Fitting a minibinder to a helical face of FolD

This site on the bifunctional protein FolD from Candidatus Saccharibacteria mixes greasy side chains with charged ones. A binder has to cover the former while compensating the latter for any water it displaces. Our candidate is a 70-residue minibinder. The structures, and the effect of every mutation, are inferred by computation rather than measured.

Target sequence: MPTPSLDGRELASFIKQRQARQVRHLRQAHSITPKLLIITPLDASGPINAYVRYKQAYAADILVETEVAPTAETDMPGVIDRANNDPHIHGIIVQLPLNDPSQTDAIVQRISPAKDVDGLSGPQAAYTPATAQAIDWLLAGYNISLDNKQLAIIGRGRLVGAPLERLWRDRGLTVTVCDRQTPNTTEIIAASDVIVTATGQPRLITADMIKTGAVVVDAGTASEGGVIVGDVDPSLRERSDVTLTPEKGGVGPLTIAVMIDHVIQAAQATIKSREE

Starting binder: MKLTISRGDAYNFDKLDEETKKILKEEMPELYKFLKELSKFRKRSKQKKPVKIFDDILDEFSKDTDVTFV

This is the structural model for those sequences.
Amino acid sequence: MPTPSLDGRELASFIKQRQARQVRHLRQAHSITPKLLIITPLDASGPINAYVRYKQAYAADILVETEVAPTAETDMPGVIDRANNDPHIHGIIVQLPLNDPSQTDAIVQRISPAKDVDGLSGPQAAYTPATAQAIDWLLAGYNISLDNKQLAIIGRGRLVGAPLERLWRDRGLTVTVCDRQTPNTTEIIAASDVIVTATGQPRLITADMIKTGAVVVDAGTASEGGVIVGDVDPSLRERSDVTLTPEKGGVGPLTIAVMIDHVIQAAQATIKSREE
Amino acid sequence: MKLTISRGDAYNFDKLDEETKKILKEEMPELYKFLKELSKFRKRSKQKKPVKIFDDILDEFSKDTDVTFV
């Protein structure tokens, strides 16, 4: 019997029920509608547009307001500054990548820590980076114990690898992080019980790299012909002895659930200030 | 009508007694549906232990129903 797929859509559907009740309470008891501003590059690609549509659909289902603001990168600082000061906006995200990736730090770090619901503004962010938290939730929700396991993180990026390493090391877990300069990545993967990959290199992780019984989380996001693709090669999906995120709906939907959870928390935080 | 349900029983819908299921279905249909769905998910995922994600959802239902989860 094949092991169940690590389906982030399924877990998000349970979490969404809690969130819907929380949003109803905010609206009915406090006259607060949680609101997310989504800032996008002007000529957003297919993958960017898909992420934005998923976030809008999720938010709409539970009556969280969204506003999408296509913005030239030179104008993003001004939009962020205005949104930081708008009491009706509880969360602000910039949908990455930017057309000029060298601007990313300067732009995302401008977001107020209290409104940085993706957790990208650095160590002063109020929220754990959403994708790292989602991966942790995914494994926990599917009863994947990390205790006494060999854990590998492939990629040490700002969005996933680095924050997940910190999260797991702070819990005392044994974690090996691999990047392009790691000489023995194949051997490390072969010895690992749980592998999280977030490199953005399509089909990097192949079937012959993975031991029997391993758990693989594909958090990679790349674009091929306007389609979002992960790090895992299709050959791995043919194995019945590996637990794996599905081709679609693994980490992404749960990342959205976490990010919206942060928007709700940010809105809840305004109750006390409004009463004073 | 007030109900007290253990969290272990909440995760194992088929083991709830028929009177409890009837009260849930008639008076708290959203919670009834949630508990059925959770039990199916637990079986598919071989979930054996409480998970904070699901406990937080049960706690939210407790705020506006006559059910207490212990």

The binder docks through its third and fourth helices. Its F34, F41, F54 and I57 gather around target F14, while its E30 and D64 form salt bridges with target R21. Each round mutates the reference, meaning the best binder so far.

Round 1. Is there any binding penalty from E30K with F41Y?

Prediction: Yes, a large one, and no reliable pose emerges. Binder E30 pairs with target R21, which lysine would probably repel. Tyrosine adds a hydroxyl where binder F41 meets target E10, L11, F14 and Y142. Either mutation could be responsible.

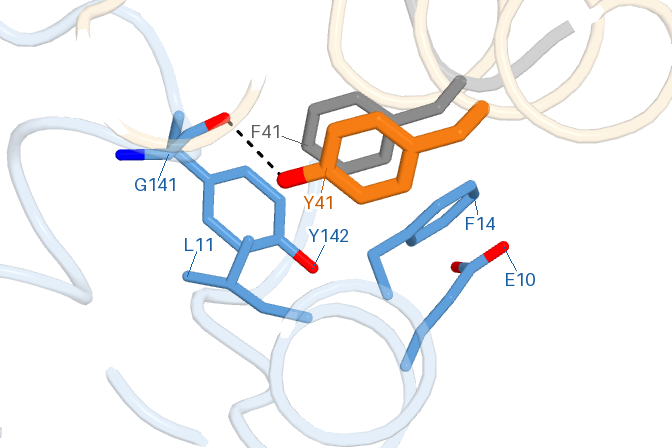
F41Y, with the old side chain in gray, the new one in orange, and target E10, L11, F14, G141 and Y142 in blue. Here and below, any dashes link polar atoms that lie close in one sampled model; the text counts only contacts that most of the models share.

Round 2. Do E37N and S62A weaken binding?

Prediction: No, binding looks unaffected. Binder position 37 rests against target F14 as either glutamate or asparagine, so its charge seems dispensable. Position 62 makes no lasting target contact in either form. The starting design remains the reference.

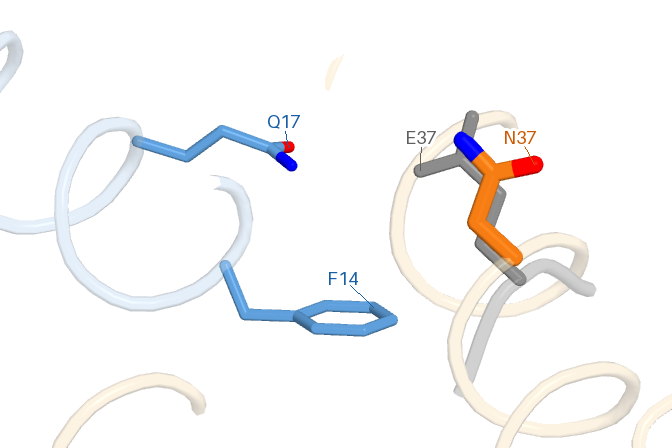
E37N beside target F14 and Q17.

Round 3. What happens to binding with E30T and E60Y?

Prediction: Binding decreases sharply. Threonine gives up the salt bridge and only grazes target Q17 and R21. Tyrosine keeps position 60 against target Q22 and R18, adding packing and a backbone hydrogen bond with target R21. These gains may not repay removing two negative charges near arginines.

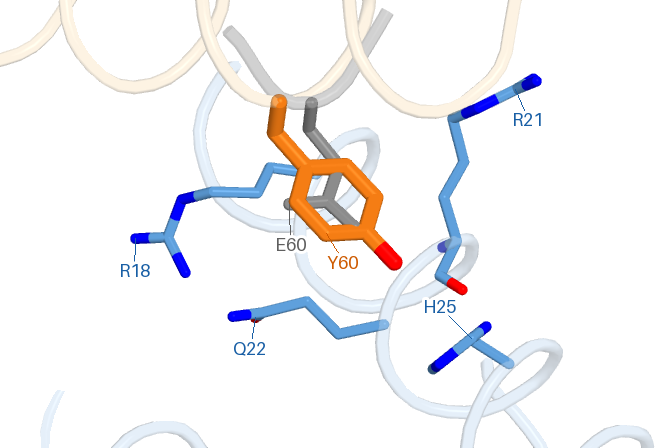
E60Y with target R18, R21, Q22 and H25.

Round 4. How do K48R and E60L affect affinity?

Prediction: Affinity falls steeply. Binder loop position 48 loses only a faint touch on target N143. Leucine at 60 lies against target R18 and R21, losing glutamate's contact with target Q22. It may suit these polar neighbours poorly, though its effect is not isolated.

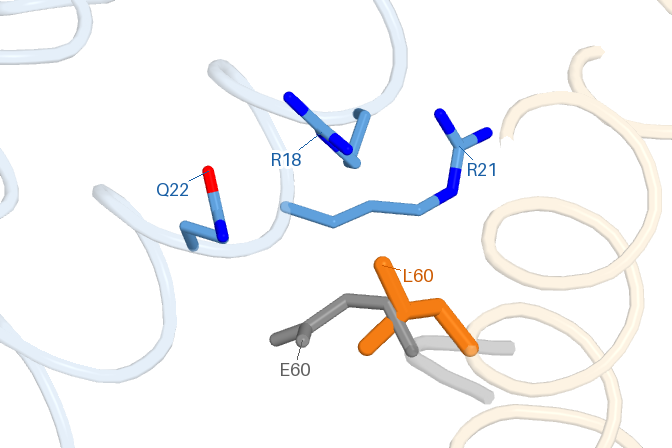
E60L among target R18, R21 and Q22.

Round 5. Is there a binding cost to Q47L with E60L?

Prediction: Yes, a heavy one, with no dependable pose. Leucine cannot replace the hydrogen bond from binder Q47 to the backbone of target G141. Every variant replacing binder E60 has now fared badly, which suggests the acid matters, although each carries a second mutation.

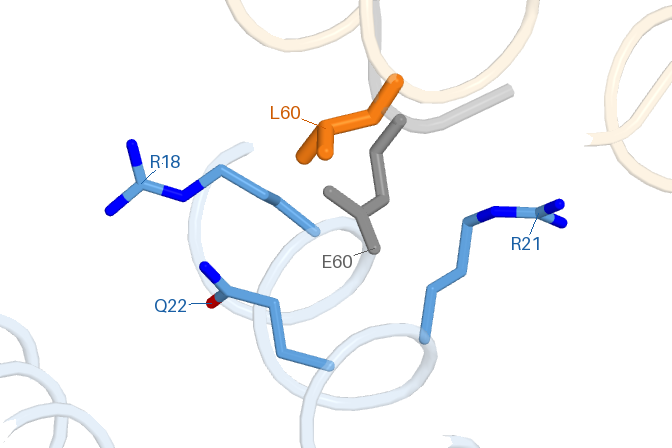
E60L next to target R18, R21 and Q22.

Round 6. Do E30W and E37N weaken binding?

Prediction: No, they strengthen it. Tryptophan trades the salt bridge for packing against target R21, plausibly because aromatic rings pair well with arginine. Binder N37 stays on target F14. Elsewhere, binder F34, L38 and I53 pick up target Q17, F14 and A140, respectively, while binder F41 loses target L11. Round 2 hints that tryptophan supplies the gain, without proving it. Both mutations enter the reference.

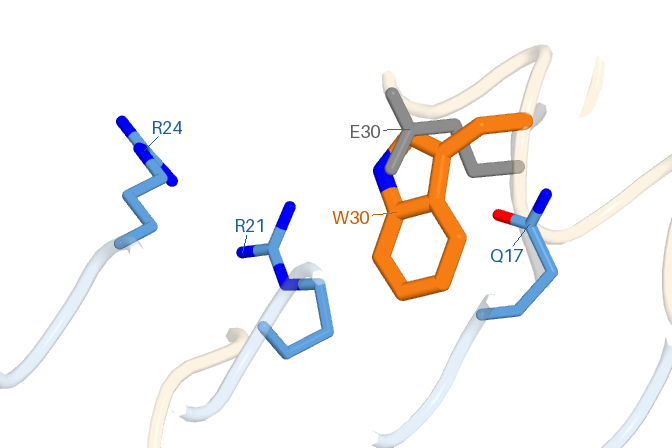
E30W with target Q17, R21 and R24.

Round 7. Suppose we introduce F34L and D56L. What happens to binding?

Prediction: It drops sharply, and the binder cannot be placed with confidence. Binder F34 lies against target F14 and Q17, whereas binder D56 merely brushes target R18. Losing the ring could loosen the packing, but replacing an acid near arginine may also contribute.

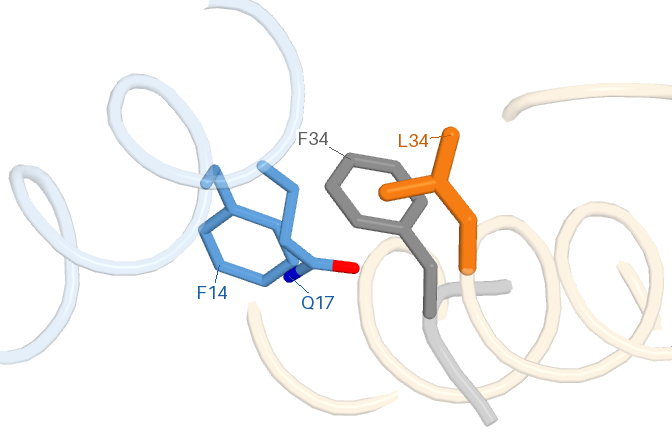
F34L beside target F14 and Q17.

Round 8. What is the effect of L38E and I57L on affinity?

Prediction: Affinity decreases greatly, leaving the pose uncertain. In the reference, binder L38 touches target F14, and binder I57 spans target F14 and R18. Glutamate probably brings charge into a greasy cluster, while leucine's different branching may disturb the fit.

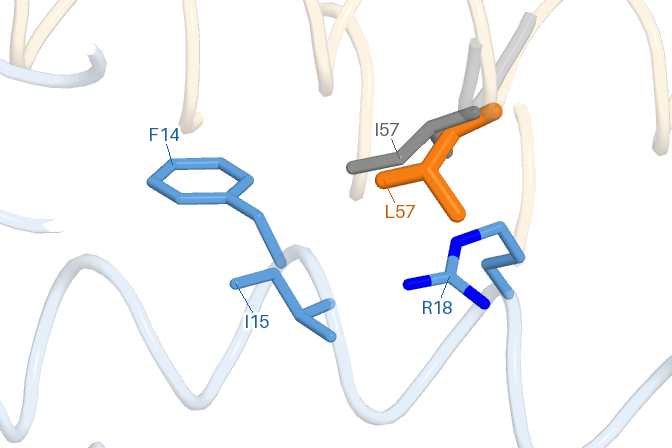
I57L, overlaid on the earlier design's pose, with target F14, I15 and R18.

Round 9. Any binding penalty from Q47R and D64N?

Prediction: Yes, a penalty. Arginine retains contact with target N143 but loses the hydrogen bond to the backbone of target G141. Asparagine gives up the salt bridge and only skims target R21 and H25. Either lost polar interaction could explain the decline.

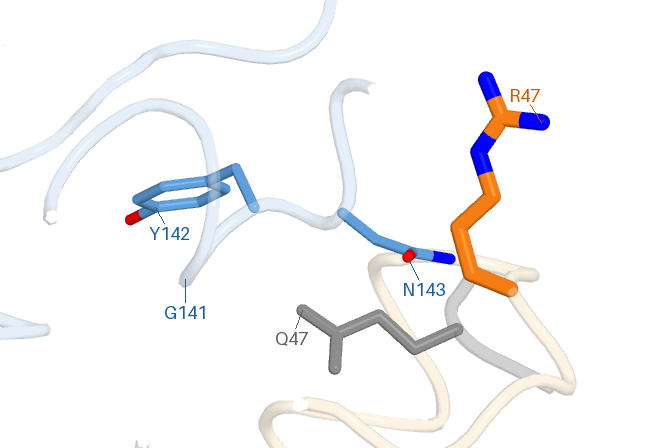
Q47R near target G141, Y142 and N143.

Round 10. Does Q47R with D56F weaken binding?

Prediction: Yes, severely. Arginine again loses the backbone hydrogen bond. Phenylalanine leans on target R18, which aspartate hardly reaches, while binder I53 loses target A140. The added packing apparently cannot offset the other changes, though the contacts do not explain so large a drop.

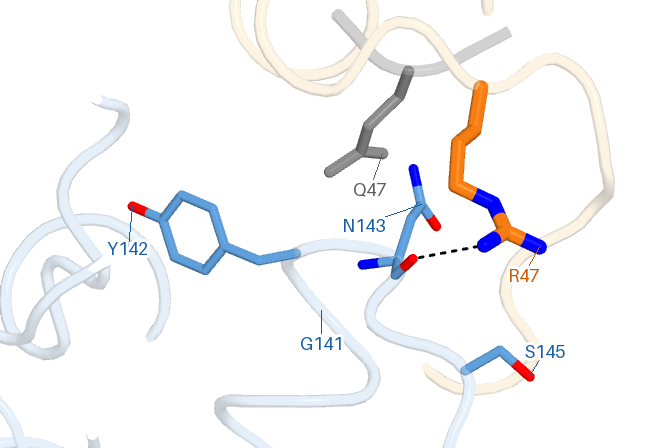
Q47R with target G141, Y142, N143 and S145.

Round 11. What happens to binding if we make L38H and I57G?

Prediction: Binding falls a long way, with no trustworthy pose. Glycine removes the side chain resting on target F14 and R18 and may destabilize the binder's helix. Histidine puts a more polar group beside target F14. As in round 8, the two positions' effects cannot be separated.

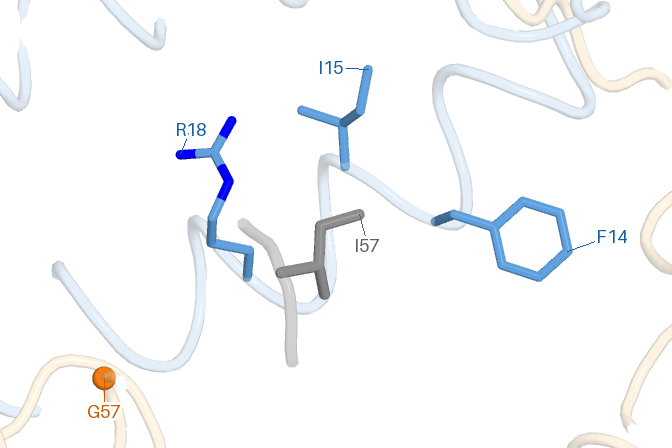
I57G, overlaid on the earlier design's pose, with target F14, I15 and R18.

Round 12. How does affinity respond to V51D and F54L?

Prediction: It decreases sharply, and the docking is unresolved. Binder F54 covers target L11 and F14, a space leucine may fill less well. Aspartate introduces charge where binder V51 nestles against target N143, which could also be costly.

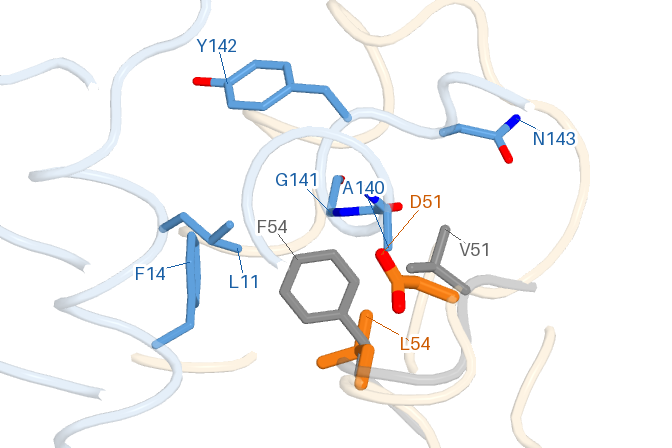
F54L and V51D, overlaid on the earlier design's pose, near target L11, F14, Y142 and N143.

Round 13. Do R44Y and I53Y carry a binding penalty?

Prediction: Yes, a large one, and no convincing complex emerges. Tyrosine at 44 cannot form arginine's salt bridge with target E10. At 53, it may be too bulky for the spot isoleucine occupies against target I15, W137 and A140.

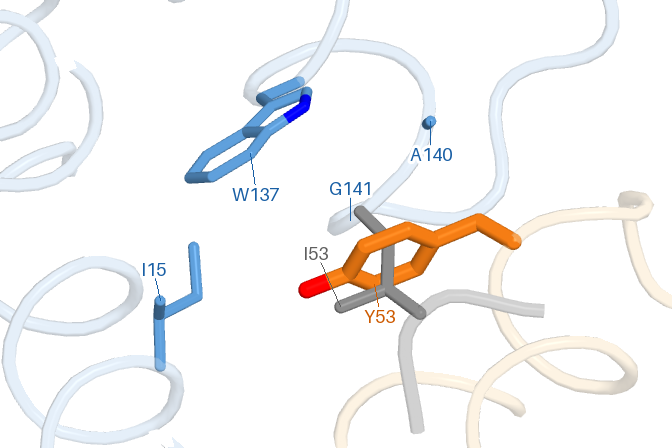
I53Y among target I15, W137, A140 and G141.

Round 14. Do W30E and S45N weaken binding?

Prediction: No, they strengthen it. The restored glutamate forms salt bridges with both target R21 and R24. Asparagine at 45 sits against target Y142, as serine does. The gain comes despite binder L38, I53 and F61 losing contact with target F14, A140 and Q17, respectively. Both mutations are kept.

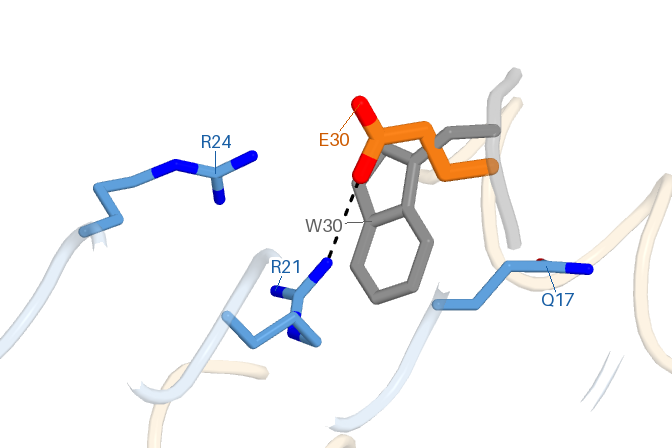
W30E with target Q17, R21 and R24.

This last reference is the best design overall: MKLTISRGDAYNFDKLDEETKKILKEEMPELYKFLKNLSKFRKRNKQKKPVKIFDDILDEFSKDTDVTFV

It differs from the start only by E37N and S45N, yet its predicted binding is far better and its modelled interface is confident. Since E37N looks neutral alongside S62A, S45N is a likely contributor. It is never tested alone, however, and its contact with target Y142 does not explain the gain.

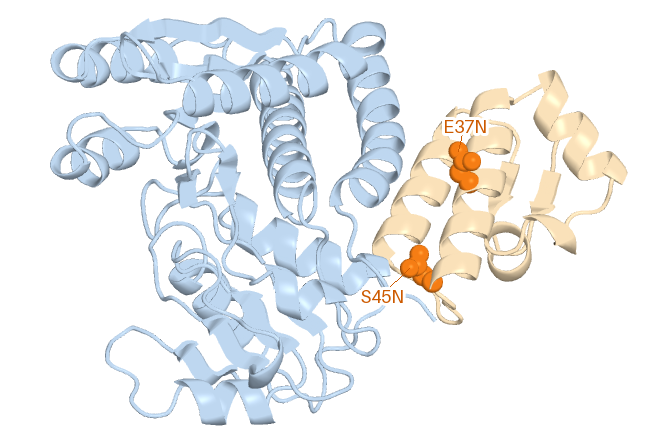
The final complex, with the target in pale blue, the binder in pale orange, and the E37N and S45N side chains as orange spheres.

So what does this target want? The predictions favor a hydrophobic centre, with binder F34, F41, F54 and I57 around target F14, and binder I53 against target L11, I15 and W137. Around it, they favor complementary charges: binder E30, E60 and D64 facing target R18, R21 and R24, and binder R44 facing target E10. Position 30 also accommodates tryptophan. Neutral amides complete the preferred surface, with asparagines at binder 37 and 45 and a glutamine at 47 reaching the backbone of target G141.

Because the mutations come in pairs, the warnings are tentative. The predictions disfavor shrinking the central side chains, adding charge or polar bulk among them, and giving up the backbone hydrogen bond. Extra packing at the charged rim is no guarantee of better predicted binding.